The target was the bacterial sulfur carrier protein ThiS.

Target sequence: MNATVNGESIELPEGLTVATLLRHLGVRAERVAVERNGQVVKKVRHAEEQVSAGDVLEIVTFVGGG

Starting nanobody, numbered sequentially along the chain: QVQLVESGGGLVQAGGSLRLACIASGRDSSFPSMAWFRQAPGKEREFVAAINRNGGSTYYGESVKGRFTISRDNAKNTVYLQMNRLKPEDTAVYFCAASNSPVINFDPSDPGFFWGQGTQVTVSS

Structure prediction before any mutation:
């Protein structure tokens, strides 16, 4: 399926959640902020929030002190 | 076969400025994420700055924030690092990095990075 991540159209496996999407993208930062289709996805919801074809995701990592 | 080529390094007096450029070439050389890292003698490679394709998200290491500016020109497949108010502590080999991930990664050990060969920046007191 195709979704937009940070303005880039990418092909993704079916059945991802936000949590598994972050792992699929190789996100290694401890702190991230995720919006899906203009709505903030709280961290407690990452394992439950499903990613669908045509979704627009904004994922921001924070440069941490360590 | 992607190649990243840095330029603009050299010797500069403390307080001076340099502008580094990195040109990406080869098939599929328009990357979602581009970054600068640096490595001083005897130190690990450290994150300097990063930018996404649209230029809407920029990131800076704490030691360079406010002094360095990253930008890109997508028509030329080039990323720039404007370095102002240079200090002797900025002396290092500066590496251009690129990734196909749309999410910026600050860890130089990420195997998804493509690397340039580096350009030397030396800041004399």
């Amino acid at each position: 399926m195709n979704a937009t991540v940070n303005g880039e159209s990418i092909e993704l496996p079916e059945g991802l959640t936000v949590a598994t999407l972050l792992r699929h993208l190789g996100v290694r930062a401890e702190r991230v902020a995720v919006e899906r289709n203009g709505q903030v996805v709280k961290k407690v919801r990452h394992a439950e929030e499903q990613v669908s074809a045509g979704d627009v995701l904004e994922i921001v990592t924070f440069v941490g002190g360590g | 076969q992607v190649q990243l080529v840095e330029s603009g390094g050299g010797l500069v007096q403390a307080g001076g400025s340099l502008r580094l450029a990195c040109i990406a070439s080869g098939r599929d050389s328009s990357f979602p994420s581009m970054a600068w890292f640096r490595q001083a003698p005897g130190k690990e490679r450290e994150f300097v700055a990063a930018i996404n394709r649209n230029g809407g998200s920029t990131y800076y290491g704490e030691s360079v924030k406010g002094r360095f500016t990253i930008s890109r020109d997508n028509a030329k497949n080039t990323v720039y690092l404007q370095m102002n108010r240079l200090k002797p502590e900025d002396t290092a080999v500066y590496f251009c990095a690129a990734s196909n991930s749309p999410v910026i990664n600050f860890d130089p050990s990420d195997p998804g990075f493509f690397w340039g060969q580096g350009t030397q920046v030396t800041v004399s007191s």

All structures and binding outcomes described here were computed, and none was measured.

## Variant 1: Y59L+N105Y

The binder's Y59, in CDR2, grazed target V60 and T61, while N105, in CDR3, grazed target G26 and R28. Bearing Y59L+N105Y, the binder was predicted to bind less strongly than the starting design. No reliable pose emerged, and the two mutations could not be judged separately. The start remained the working design.

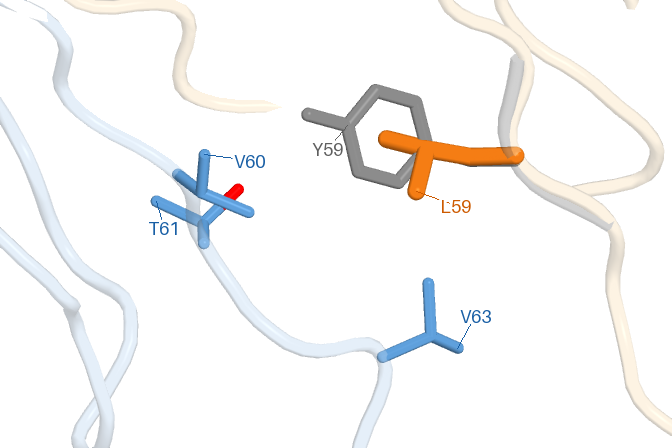
Y59L overlaid on the earlier pose near target V60, T61 and V63, with the old side chain gray, the new one orange and target residues blue. Throughout, dashed lines are the polar contacts of just the one model drawn; a bond that most other predictions lack is treated as absent in the text.

## Variant 2: Y59M

Here Y59, lightly touching target V60 and T61, was changed alone. Once Y59M was in the sequence, predicted affinity was lower, and the mutation was dropped. The binder's placement was uncertain. Methionine lacks tyrosine's rigid ring and hydroxyl, either of which may have mattered more than the faint contact suggested.

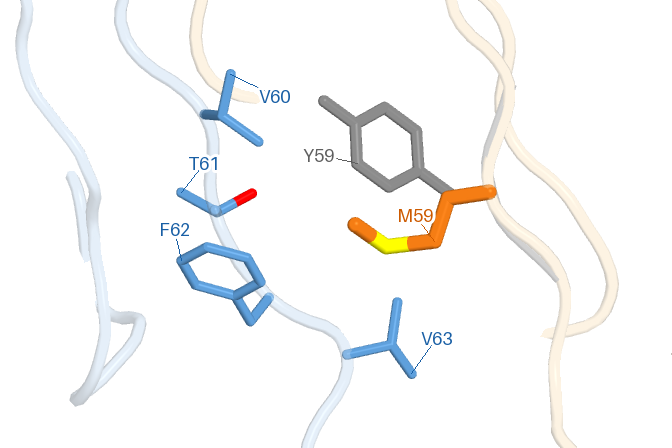
Y59M overlaid on the earlier pose near target V60, T61, F62 and V63.

## Variant 3: Y59M+P102S

The same methionine was combined with a mutation at CDR3's P102, which rested against target V5 and E8 and hydrogen-bonded through its backbone to N6. The modelled hold on the target was looser, with no trustworthy pose, and the pair was discarded. Y59M had already fared poorly alone, so serine's own effect was unknown.

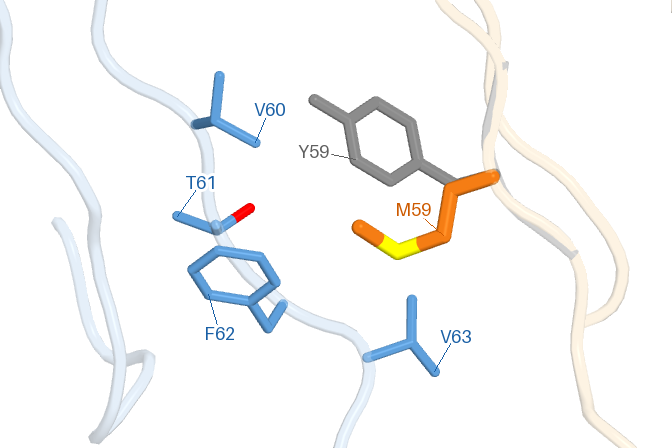
Y59M overlaid on the earlier pose beside target V60, T61, F62 and V63.

## Variant 4: P102W+D110Y

Two CDR3 residues became aromatic: P102, which lay against target V5 and E8, and D110, which brushed target R28. Together, the mutations appeared to disfavor binding in the prediction and were not kept. The complex was poorly defined. Tryptophan may have crowded proline's site, although losing an acid near R28 could also have contributed.

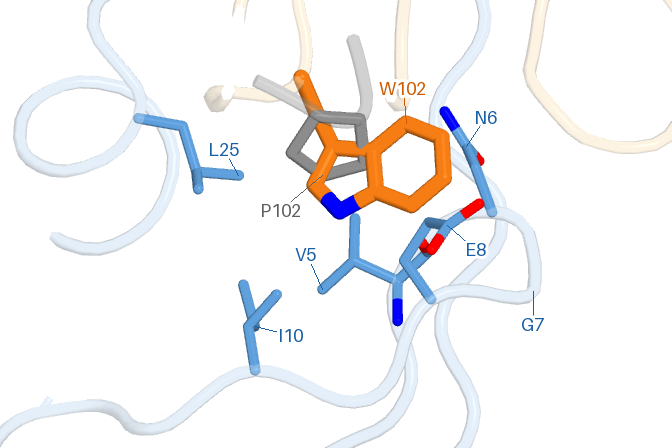
P102W overlaid on the earlier pose among target V5, N6, G7, E8, I10 and L25.

## Variant 5: R53K

R53, in CDR2, lay against target E8 and formed a salt bridge with it. With R53K, the binder was expected to bind more weakly, so arginine stayed. No dependable pose was found. Lysine kept the positive charge, which suggested that arginine's reach or its flat, multiply hydrogen-bonding guanidinium group also mattered.

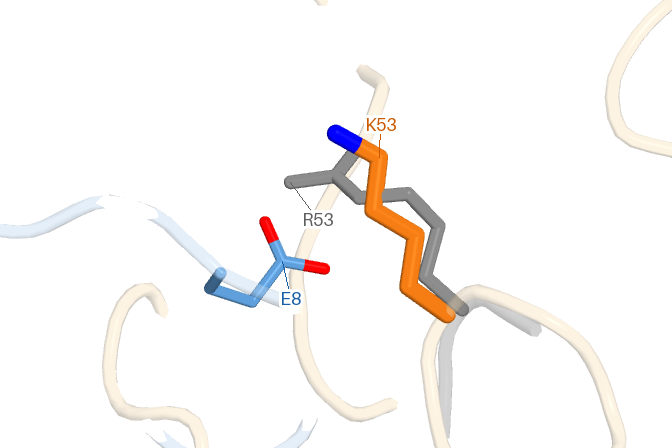
R53K overlaid on the earlier pose beside target E8.

## Variant 6: D110E

The binder's D110 made only glancing contact with target R28. With D110E in place, computed affinity fell and the pose was unresolved, so the variant was set aside. Such a faint contact did not explain the loss. Aspartate's short side chain may have helped to shape CDR3.

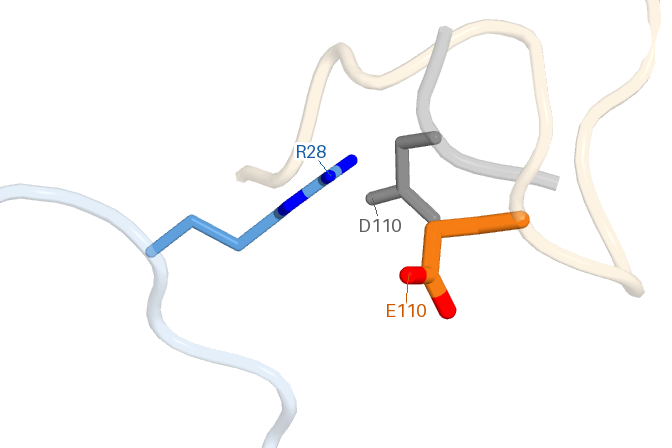
D110E overlaid on the earlier pose beside target R28.

## Variant 7: Y59F+V103Y

Y59F removed the hydroxyl from the ring near target V60 and T61. V103Y enlarged a CDR3 residue that nestled against target V27 and I59. The predicted grip loosened, and neither was retained. The binder could not be placed with confidence. Tyrosine may have been too bulky for valine's site, but the missing hydroxyl at 59 was another possible cause.

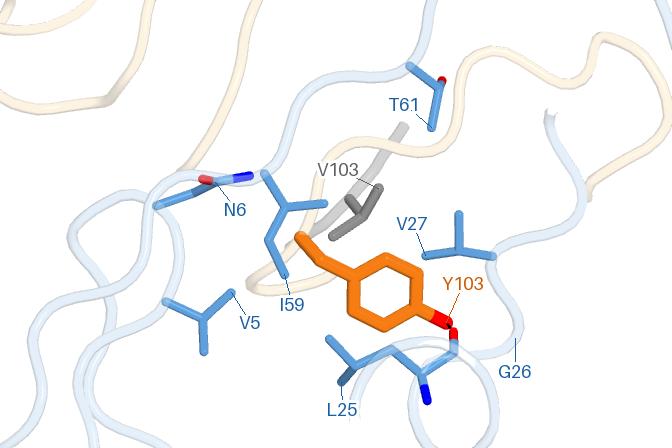
V103Y among target V5, N6, L25, G26, V27, I59 and T61.

## Variant 8: S101Y

S101, in CDR3, just reached the target's helical residue L25. Taken on its own, S101Y was predicted to disfavor binding, and serine stayed. No clear binding arrangement emerged. Although a nearby leucine could offer a ring some hydrophobic surface, there may have been too little room for one.

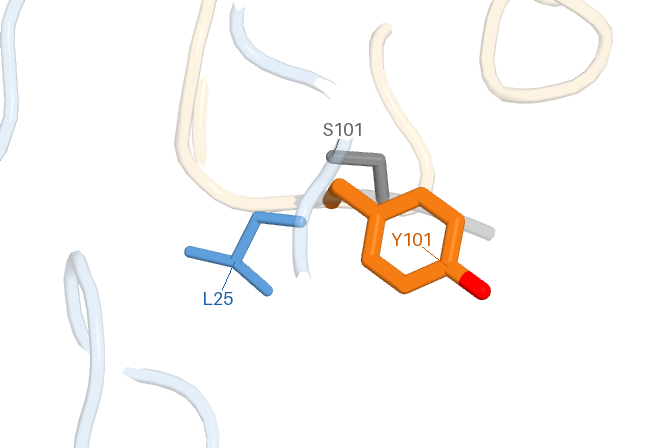
S101Y beside target L25.

## Variant 9: S30N+F106L

S30, in CDR1, had no steady contact with the target, whereas CDR3's F106 lay against target T61, F62 and V63. Carrying S30N+F106L, the binder was predicted to bind more strongly, and this became the working design.

N30 also stayed clear of the target. L106 packed against target V60, T61 and F62 and formed a backbone-to-backbone hydrogen bond with T61. The binder's I104 lost one hydrogen bond to T61 but gained packing on V60 and a backbone pairing with I59, and V103 reached target L25. The smaller leucine may have let CDR3 settle along the target's strand, although neither mutation was tested alone.

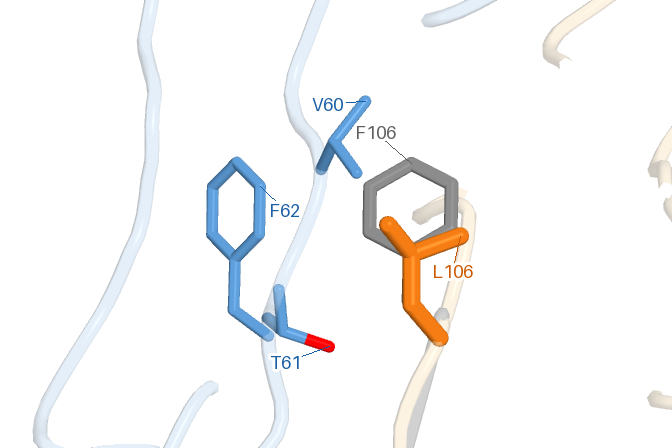
F106L near target V60, T61 and F62, with the old binder overlaid on the new pose.

## Variant 10: D107E

CDR3's D107, initially salt-bridged to target R28, now rested against target V63. Once D107E was introduced, expected affinity was lower, and aspartate was retained. E107 still touched V63, so the contacts did not account for the decline.

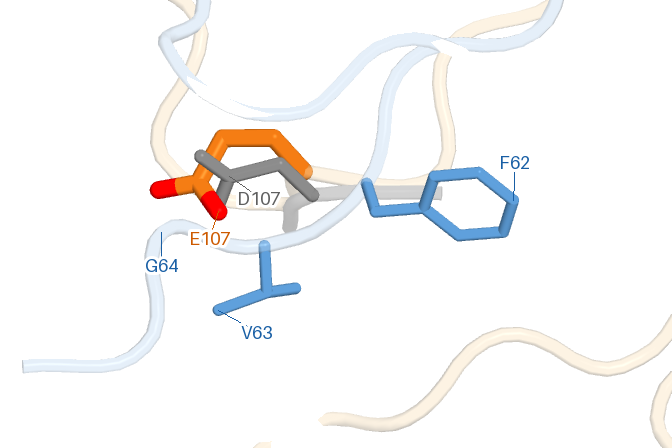
D107E near target F62, V63 and G64.

## Variant 11: S57G+I104T

S57, in CDR2, hydrogen-bonded to target E58. I104 packed against target N6 and V60, and its backbone paired with those of I59 and T61. With S57G+I104T, the modelled hold was far looser, and the variant was rejected. No credible pose remained. Glycine had no hydroxyl to offer E58, and threonine offered V60 less hydrophobic surface, so either loss could have been responsible.

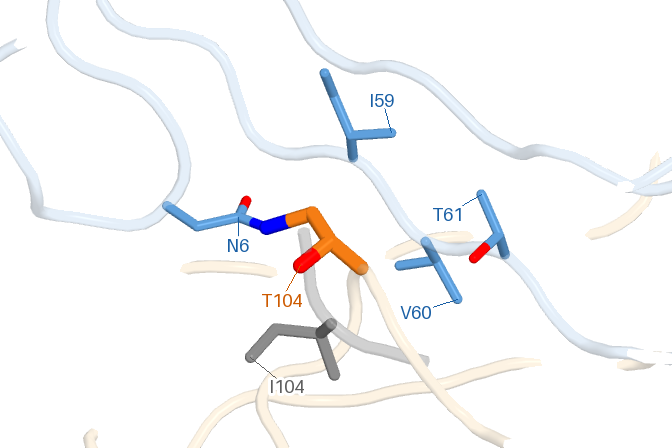
I104T among target N6, I59, V60 and T61.

## Variant 12: P102R+G112N

P102 still sat against target V5 and E8, while G112, later in CDR3, made no lasting target contact. As a pair, P102R+G112N was computed to disfavor binding and was left behind. The pose was uncertain. Arginine might have paired with E8, but replacing both a proline and a glycine may have disturbed the loop's shape.

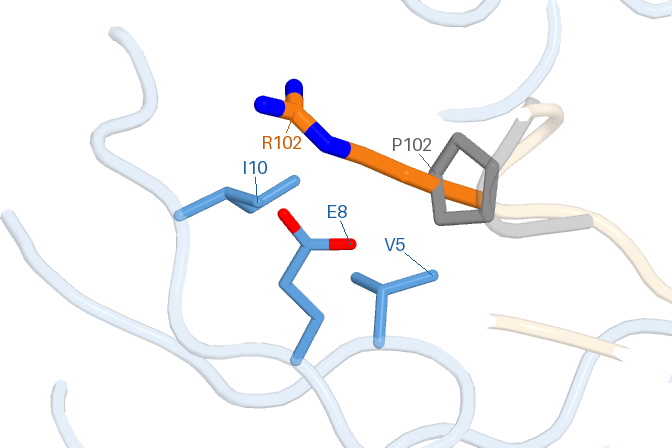
P102R near target V5, E8 and I10.

## Variant 13: S33T

The binder's S33, in CDR1, had no steady contact with the target. Bearing S33T, the binder was predicted to bind more tightly, and this became the working design, with S30N+F106L retained. T33 made no steady contact either, and L106 lost its packing on target T61. The contacts left the gain unexplained, though the added methyl group may have steadied the binder's loops.

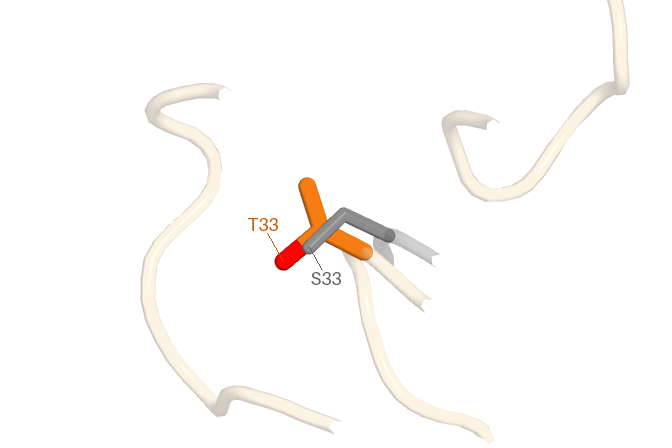
S33T, with no target residue close enough to be drawn.

## Variant 14: P32N

The neighboring P32 packed against target E8. With P32N in the sequence, predicted affinity was much lower, so proline stayed. N32 only grazed E8. In CDR3, P102 lost its packing on target V5 and E8 and instead touched L25, which V103 no longer packed against. This spread of changes suggested that the CDR1 proline helped to position CDR3.

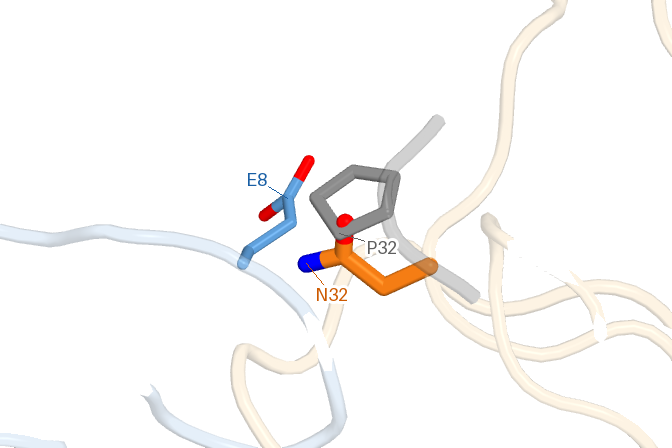
P32N beside target E8.

## Variant 15: V103L+N105I

The binder's V103 lay against target L25, V27 and I59, and N105 now hydrogen-bonded to target T61. V103L+N105I greatly loosened the computed hold and was discarded. No convincing pose was obtained. Isoleucine's side chain could not hydrogen-bond to T61, and leucine may have fitted valine's site poorly, but their effects were not separated.

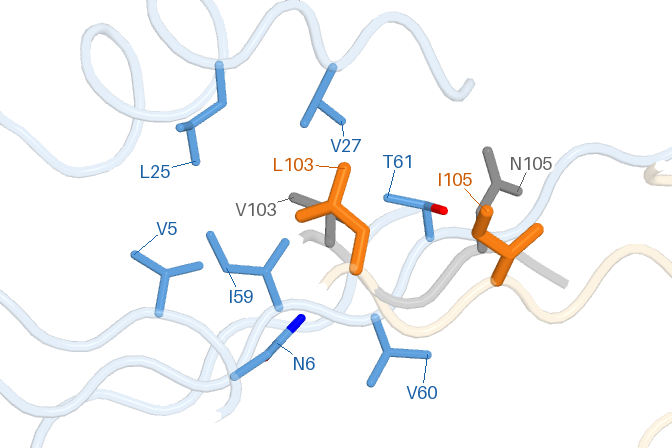
V103L+N105I among target V5, N6, L25, V27, I59, V60 and T61.

## Variant 16: N100R+N105S

CDR3's N100 had no persistent target contact, and N105 hydrogen-bonded to target T61. Taken together, N100R+N105S appeared to favor binding in the prediction, and both joined the working design. R100 formed no steady contact, while S105 preserved the bond to T61. A small polar residue seemed to suit 105, consistent with the poorer variants carrying tyrosine or isoleucine there. The contacts did not reveal which mutation produced the gain.

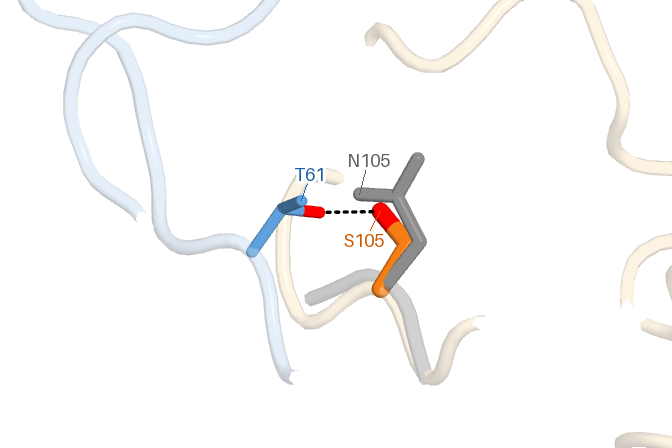
N105S beside target T61.

## Variant 17: N54R

N54, in CDR2, skimmed target G7. With N54R, the binder was predicted to bind with about the same strength, and the working design kept asparagine. R54 likewise only skimmed G7, suggesting a peripheral position with room for a longer side chain but little for it to grip.

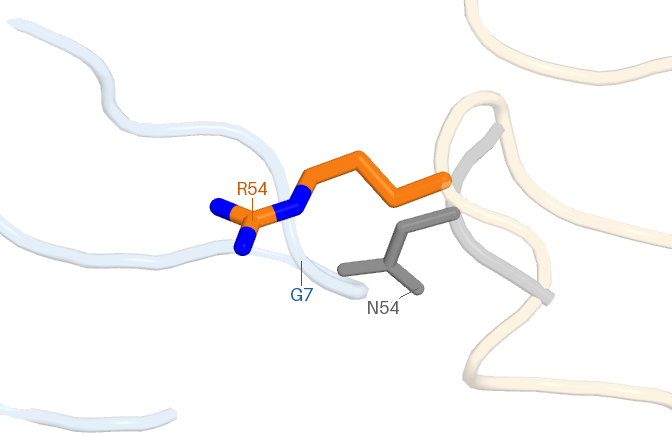
N54R beside target G7.

## Variant 18: V103S+L106S

V103 sat against target L25, V27 and I59. L106 packed on target V60 and F62 and paired its backbone with T61. Once both were serine, expected affinity was far lower, and the variant was not adopted. No well-defined complex was found. Small polar side chains probably covered these hydrophobic surfaces poorly, though the share of each mutation was unknown.

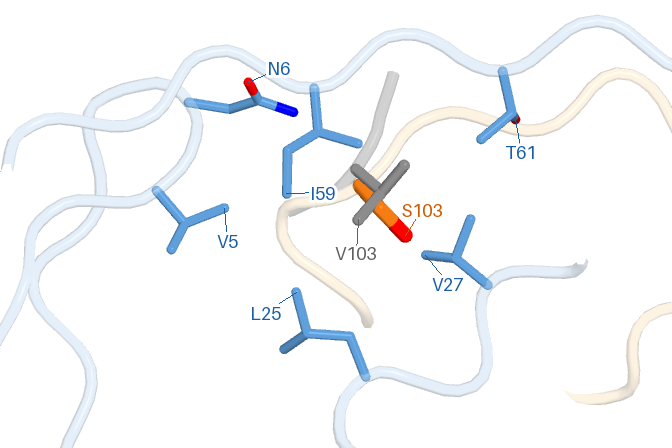
V103S among target V5, N6, L25, V27, I59 and T61.

## What the target wanted

The best design was variant 16, carrying S30N+S33T+N100R+N105S+F106L. Its modelled interface was confident, and it was predicted to bind far better than the start.

Final sequence: QVQLVESGGGLVQAGGSLRLACIASGRDSNFPTMAWFRQAPGKEREFVAAINRNGGSTYYGESVKGRFTISRDNAKNTVYLQMNRLKPEDTAVYFCAASRSPVISLDPSDPGFFWGQGTQVTVSS

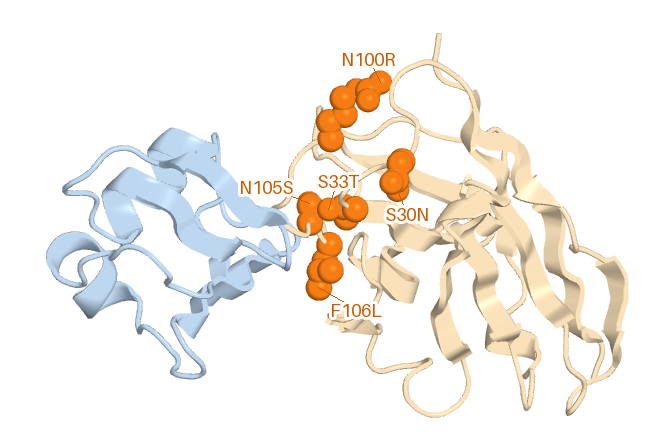
The final complex, with the target pale blue, the binder pale orange and side chains that differ from the start as orange spheres.

The predictions favored a CDR3 lying along the target's strand, with the backbones of I104 and L106 hydrogen-bonded to target I59 and T61. The side chains there were hydrophobic and of modest size: P102 against target V5, E8 and I10, V103 against L25, V27 and I59, I104 against N6 and V60, and L106 against V60 and F62. A small polar residue at 105 bonded to target T61, and aspartate was preferred to glutamate at 107, beside target V63.

CDR1 and CDR2 supplied the rest. Target E8 was best met by proline at 32 and arginine at 53. The binder's S57 and Y59 hydrogen-bonded to target E58, Y59 also covered V60, and N52 bonded to the backbone of target N6. Threonine was favored at 33 despite making no steady contact.

The predictions argued against P32N, R53K, Y59M, S101Y and lengthening the acids at 107 or 110. Variants that put larger or more polar residues at 102 to 104, or serine at 106, also fared worse, although each carried a second mutation. Preserving charge or adding hydrophobic bulk was not enough, and the predictions favored keeping the close fit of these side chains.